# Mutations at the interface of a nanobody and a RidA family protein

The target was a bacterial RidA family protein.

Target sequence: MSTIRHVHQIPGYPAPHSPYSHAVVANGFVFVSGQIPVRPGGGPTEVVGATMQEQTRQCLRNVQAILEAAGSSLDRVVKVTVLLARPELYREMNEAYAEFFPGPKPARAMARFGADIPGVQVAIEAVALAG

Starting nanobody (VHH) binder, numbered sequentially: QVQLVESGGGSAQPGGSLRLSCAVSGSIDGLISLGWFRQAPGKQRELVARISARDGSTNYADSVKGRFTISRDNGWNTVYLQSNSLKPEDSAVYYCNVLLDNNSKFGLPEYWGQGTQVTVSS

All structures and binding outcomes below were predicted computationally, and none was measured in an assay.

## CDR3 and CDR1 along the target helix

In step 1, leucine 108 to valine was a predicted gain for binding. Both versions of this CDR3 residue lay against target Asn94. Elsewhere, binder Leu99 gained contact with target Ala98, and binder Arg54 stopped packing against target Glu92. The shorter side chain may have let CDR3 settle differently on the helix. The variant became the parent sequence.

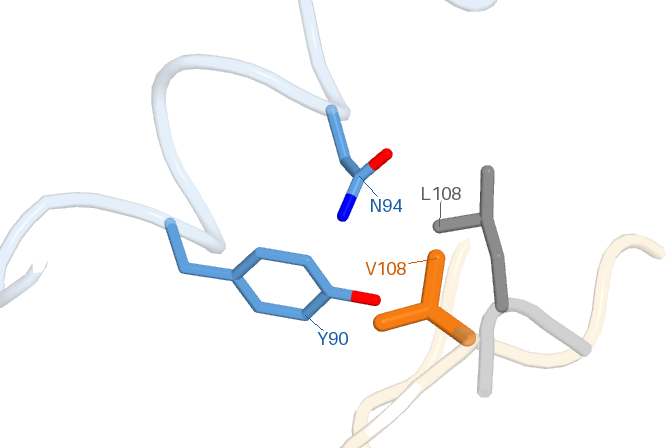
Leucine 108 to valine beside target Tyr90 and Asn94, with the old side chain gray, the new one orange and target residues blue. Each close-up shows one of several predicted models, with close polar atoms joined by dashes; the text follows the consensus of the predictions, so the two can differ.

Step 2 swapped isoleucine 32 to valine and asparagine 103 to aspartate, leaving a weaker predicted binder. In CDR1, Ile32 had touched target Arg91 and Glu95, whereas valine, one carbon smaller, reached only Glu95. CDR3 position 103 had no stable contact in either form. Although binder Arg54 regained its packing against target Glu92, neither mutation was kept.

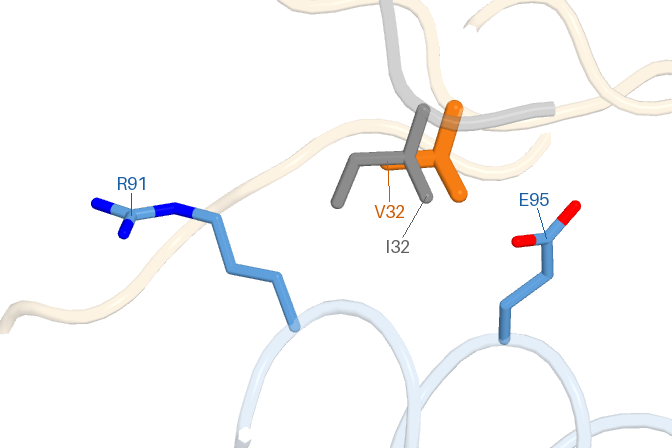
Isoleucine 32 to valine, with target Arg91 and Glu95.

With isoleucine 32 to valine alone, in step 3, affinity was predicted to decrease. The variant could not be placed reliably, so the fate of its contacts with target Arg91 and Glu95 was unknown. Valine was thus unfavorable in this background even without Asp103, and it was discarded.

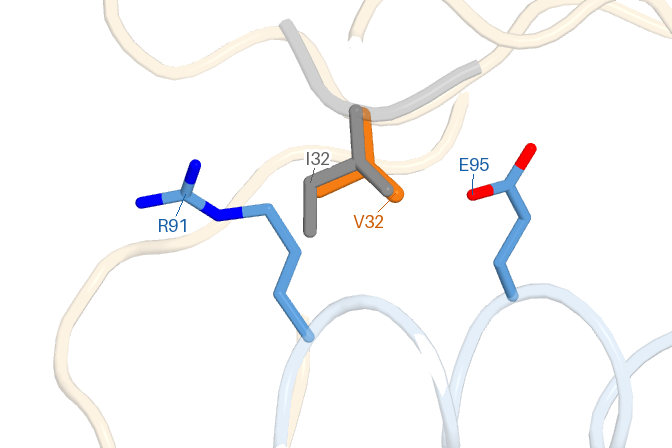
Isoleucine 32 to valine as a single mutation, near target Arg91 and Glu95.

Compared with the parent sequence, the aspartate 101 to glutamine variant of step 4 was predicted to bind far more weakly. Asp101 in CDR3 had packed against target Arg91 and formed a salt bridge with it. A neutral amide cannot supply that charge pairing, which may explain why no dependable complex emerged. Aspartate was retained.

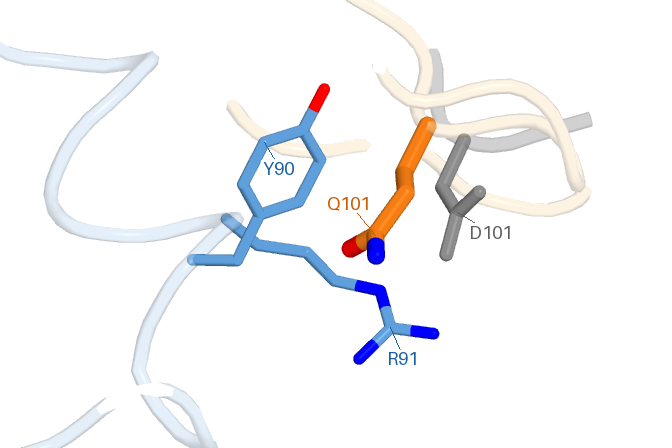
Aspartate 101 to glutamine, overlaid on the earlier pose with target Tyr90 and Arg91.

## CDR2 and neighboring CDR1

In step 5, serine 57 to alanine counted as a predicted loss and was dropped. Neither residue at this CDR2 position engaged the target consistently, although binder Ile32 lost its contact with target Arg91. Removing the hydroxyl may have acted indirectly, but the local contacts offered no explanation.

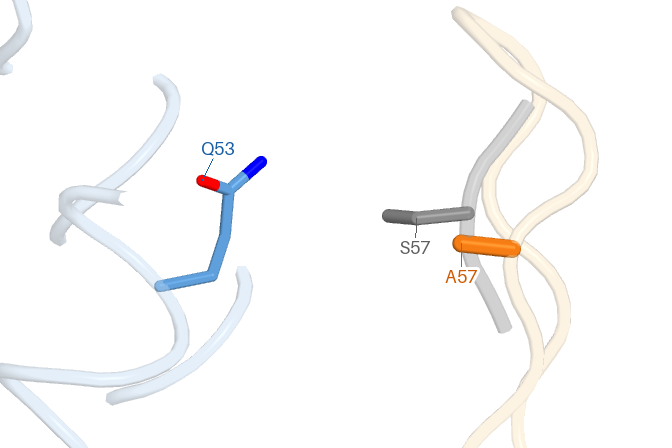
Serine 57 to alanine, with target Gln53.

Introducing isoleucine 32 to valine together with arginine 54 to serine, in step 6, gave a stronger predicted binder. Arg54 in CDR2 had formed a salt bridge with target Glu92, but it also sat near the positive charge of target Arg91. Ser54 only grazed target Gln53 and Glu92, while Val32 held target Arg91 and released Glu95. Binder Val108 gained contact with target Tyr90, and framework Trp112 lost target Pro102.

Because Val32 alone had been unfavorable, the benefit appeared to depend on Ser54, perhaps because relief of charge repulsion outweighed the lost salt bridge. Both mutations were carried forward.

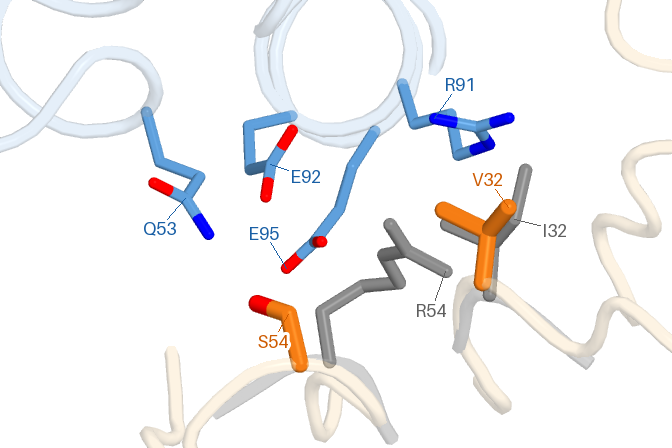
Arginine 54 to serine and isoleucine 32 to valine, with target Gln53, Arg91, Glu92 and Glu95.

## The surface around target Glu95

Upon mutation of leucine 99 to isoleucine in step 7, predicted affinity fell sharply. Leu99 in CDR3 had rested against target Glu95, and the variant had no well-defined placement. Isoleucine has the same size but branches nearer the backbone, suggesting sensitivity to shape in this background. The parent sequence was unchanged.

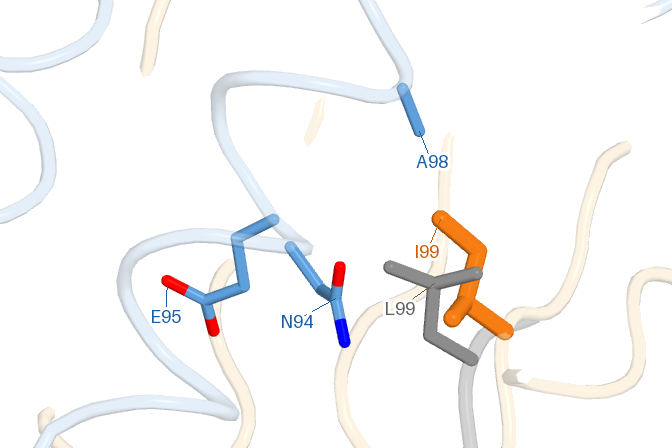
Leucine 99 to isoleucine, with target Asn94, Glu95 and Ala98.

Relative to the parent sequence, the step 8 variant, with serine 33 to arginine and serine 52 to lysine, bound far more weakly in the prediction. Ser33 in CDR1 had packed against target Glu95, and Ser52 in CDR2 had hydrogen-bonded to it. Positive charges might seem suited to a glutamate, but no reliable complex resulted, possibly because the long side chains crowded the site. Both were rejected, their individual effects unresolved.

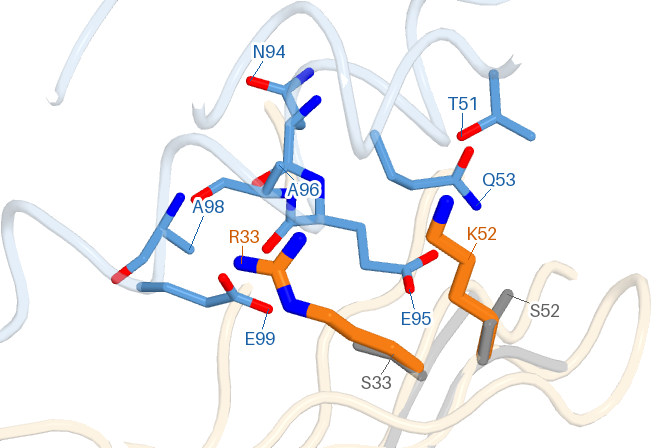
Serine 52 to lysine and serine 33 to arginine, overlaid on the earlier pose near target Gln53, Glu95 and Glu99.

In step 9, leucine 99 to valine was a large predicted loss and was not kept. Leucine had contacted target Glu95, whereas the valine variant could not be positioned with confidence. Hydrophobic character alone was apparently insufficient here.

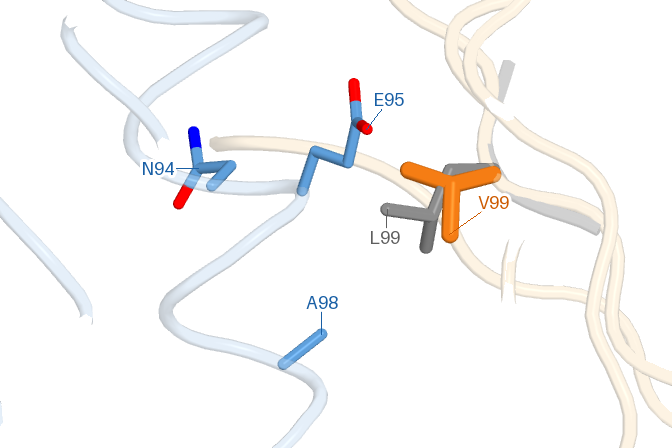
Leucine 99 to valine, overlaid on the earlier pose with target Asn94, Glu95 and Ala98.

## CDR3 near target Tyr90 and Met110

Step 10 changed serine 104 to phenylalanine, phenylalanine 106 to glutamine and glycine 107 to threonine, producing a weaker predicted binder. CDR3 position 104 kept its backbone hydrogen bond to target Tyr90. Phe106 had packed against target Tyr90 and Met110, but glutamine merely brushed target Arg108, Ala109 and Met110. Binder positions 107 and 108 also lost touch with Tyr90, although framework Trp112 regained target Pro102. Reduced aromatic packing was a plausible cause, but it was not isolated. All three mutations were discarded.

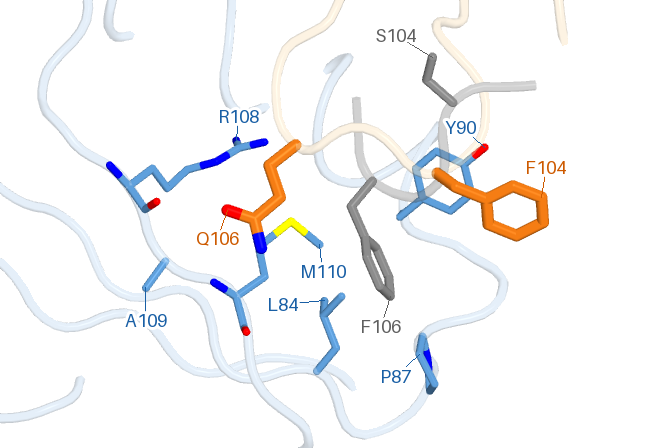
Phenylalanine 106 to glutamine and serine 104 to phenylalanine, near target Tyr90, Arg108, Ala109 and Met110.

With serine 52 to threonine, aspartate 101 to glutamate and phenylalanine 106 to glutamine, in step 11, affinity was expected to drop steeply. In the parent sequence, Ser52 hydrogen-bonded to target Glu95, Asp101 engaged target Tyr90 and Arg91, and Phe106 lay against target Tyr90 and Met110. The variant gave no trustworthy arrangement and was set aside. Although the hydroxyl and negative charge were preserved, altering three contact sites together may have spoiled the fit.

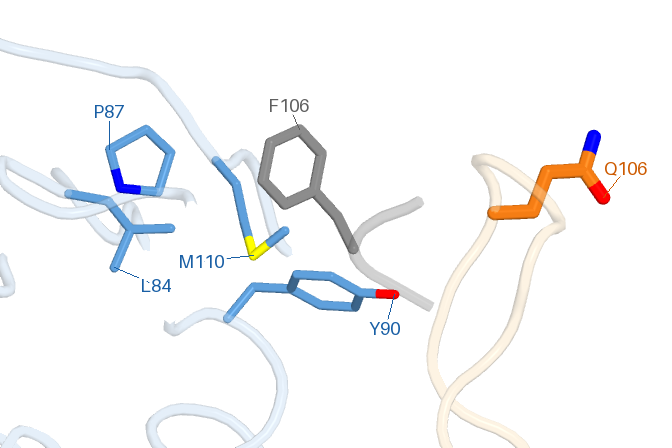
Phenylalanine 106 to glutamine, overlaid on the earlier pose with target Leu84, Pro87, Tyr90 and Met110.

Set against the parent sequence, the step 12 variant, combining alanine 53 to serine, phenylalanine 106 to tyrosine and proline 109 to valine, was predicted to bind more tightly. Tyr106 preserved the packing against target Tyr90 and Met110 and added a backbone hydrogen bond to target Asn94. Binder Asp101 gained packing against Tyr90 as binder Val108 lost it. Positions 53 in CDR2 and 109 in CDR3 made no lasting contacts before or after, but could have influenced loop shape, so no single mutation could be credited. All three entered the parent sequence.

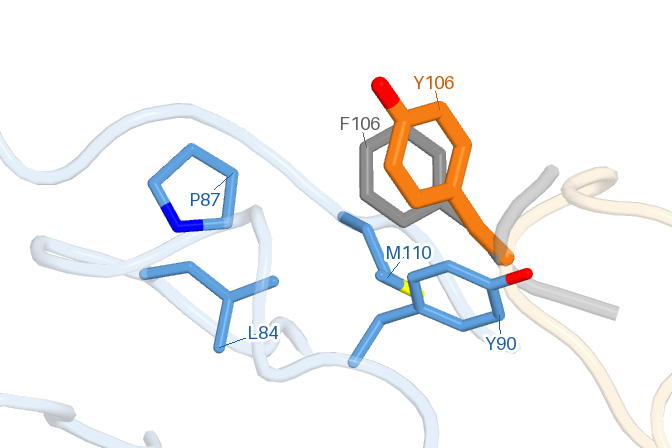
Phenylalanine 106 to tyrosine, with target Leu84, Pro87, Tyr90 and Met110.

## The CDR2 edge and the flanks of CDR3

In step 13, asparagine 59 to lysine, leucine 99 to aspartate and glycine 107 to aspartate amounted to a large predicted loss. Asn59 in CDR2 had packed against target Arg57 and hydrogen-bonded to target Glu99. Binder Leu99 had contacted target Ala98, and Gly107 had skimmed target Tyr90 and Asn94. No credible complex was obtained, and the set was rejected. Lysine near an arginine, or new carboxylates near the helix's glutamates, may have introduced repulsion.

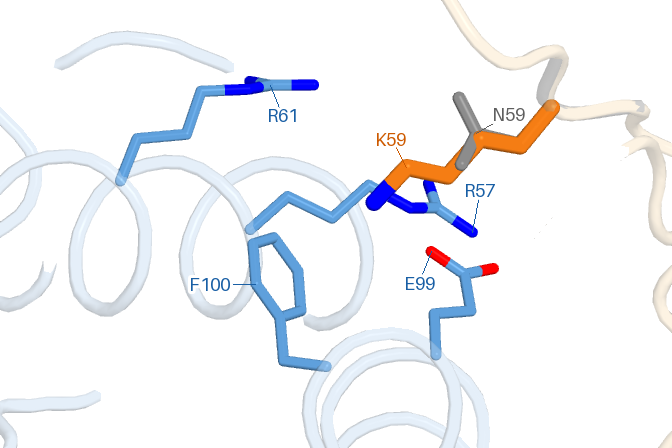
Asparagine 59 to lysine, overlaid on the earlier pose with target Arg57, Arg61, Glu99 and Phe100.

Changing asparagine 59 to glutamine and aspartate 101 to tryptophan, in step 14, left a much weaker predicted binder in a different pose. Gln59 lightly touched target Leu89 instead of engaging Arg57 and Glu99. Trp101 lay against target Met110, Ala111 and Arg112, without aspartate's hydrogen bond to target Tyr90 or salt bridge to Arg91. The new packing apparently did not compensate for those polar interactions, and neither mutation was kept.

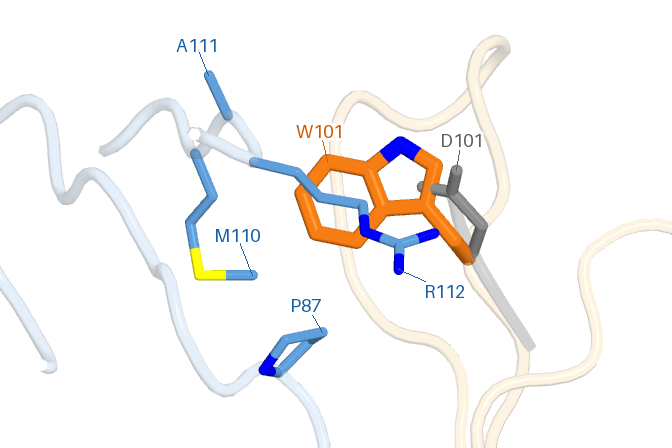
Aspartate 101 to tryptophan, with the old binder overlaid on the new pose near target Pro87, Met110, Ala111 and Arg112.

Following glycine 107 to serine and glutamate 110 to arginine in step 15, computed affinity decreased greatly. Gly107 had made glancing contact with target Tyr90 and Asn94, and Glu110 had formed a salt bridge with target Lys105. The variant's placement was uncertain. Charge reversal probably turned attraction into repulsion, though losing glycine's flexibility could also have contributed. The pair was discarded.

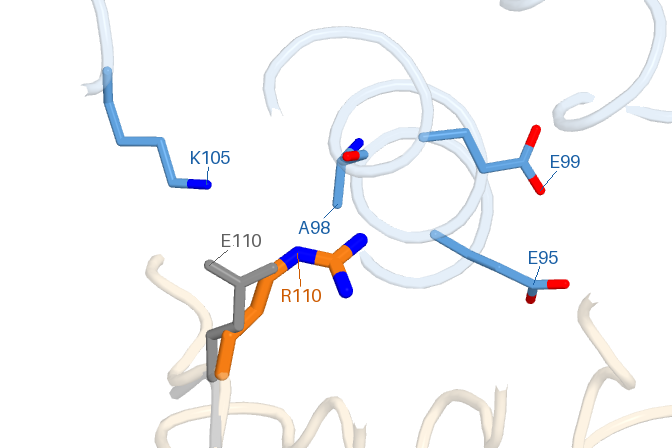
Glutamate 110 to arginine, overlaid on the earlier pose with target Glu95, Ala98, Glu99 and Lys105.

Versus the parent sequence, the step 16 variant, with serine 104 to arginine, glycine 107 to aspartate and glutamate 110 to aspartate, was modelled as binding more weakly. Asp110 maintained the salt bridge to target Lys105. Arg104 grazed target Tyr90 where serine had made no stable contact, and Asp107 lost glycine's light contacts. Binder Leu31 gained a backbone hydrogen bond to target Arg91, and the binder's own Lys105 packed against target Tyr90. These contacts did not readily explain the decline, and the variant was dropped.

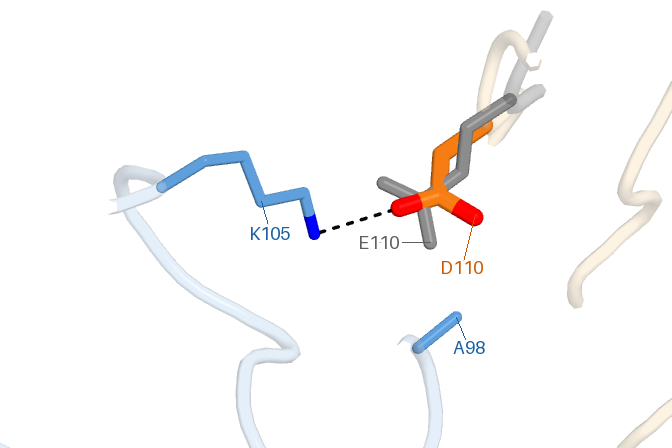
Glutamate 110 to aspartate, with target Ala98 and Lys105.

In step 17, leucine 99 to isoleucine was a predicted gain and was retained. Leucine had packed against target Ala98, whereas isoleucine only brushed target Asn94, Glu95 and Ala98, so direct contacts did not account for the improvement. The same mutation had been strongly unfavorable in step 7. The two backgrounds differed only by Ser53, Tyr106 and Val109, which may have changed how the loop accommodated isoleucine.

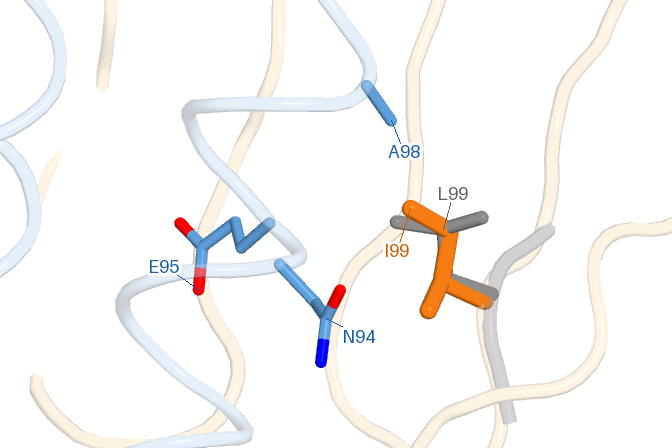
Leucine 99 to isoleucine, beside target Asn94, Glu95 and Ala98.

## The interface as a whole

The best design came from step 17 and was predicted to bind far better than the starting nanobody. It differed by Val32, Ser53, Ser54, Ile99, Tyr106, Val108 and Val109.

Final sequence: QVQLVESGGGSAQPGGSLRLSCAVSGSIDGLVSLGWFRQAPGKQRELVARISSSDGSTNYADSVKGRFTISRDNGWNTVYLQSNSLKPEDSAVYYCNVILDNNSKYGVVEYWGQGTQVTVSS

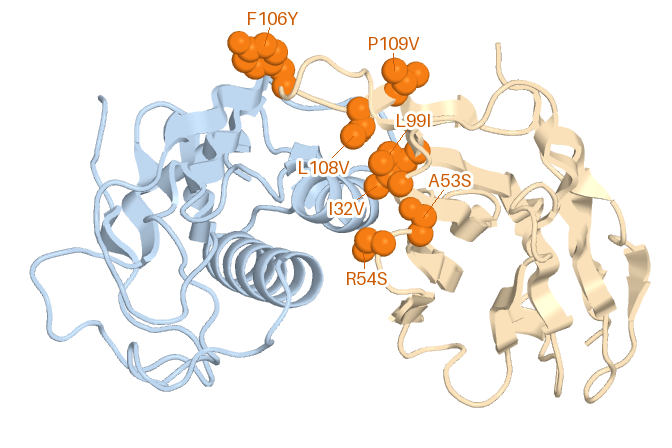
The final complex, with the target pale blue, the binder pale orange and side chains that differ from the start as orange spheres.

The predictions favored a binder centered on the target helix spanning Tyr90 to Glu99, with two acidic anchors in CDR3. Asp101 engaged target Tyr90 and Arg91, and Glu110 paired with target Lys105. Compact residues surrounded target Glu95: Val32 and Ser33 packed against it, and Ser52 hydrogen-bonded to it and, like Ser54, to target Gln53. Binder Arg50 and Asn59 supplied a salt bridge and a hydrogen bond to target Glu99, while Val108 rested on target Asn94. In the framework, Phe37, Arg45 and Leu47 covered target Glu99 and Pro102, and Gln44 hydrogen-bonded to target Asp75, although these positions were never varied.

The favored designs also kept glycine at binder position 107 and an aromatic ring at 106. That evidence came only from combined mutations, and Tyr106 was not among the final design's steady contacts. The predictions disfavored neutralizing Asp101 or shortening position 99 to valine, as well as combinations that reversed the charge at 110, replaced Asn59 or placed long basic side chains at 33 and 52. Near target Arg91, they preferred serine to arginine at binder position 54. Val32 and Ile99 were favored only alongside other changes, so neither should be assumed to transfer to another background.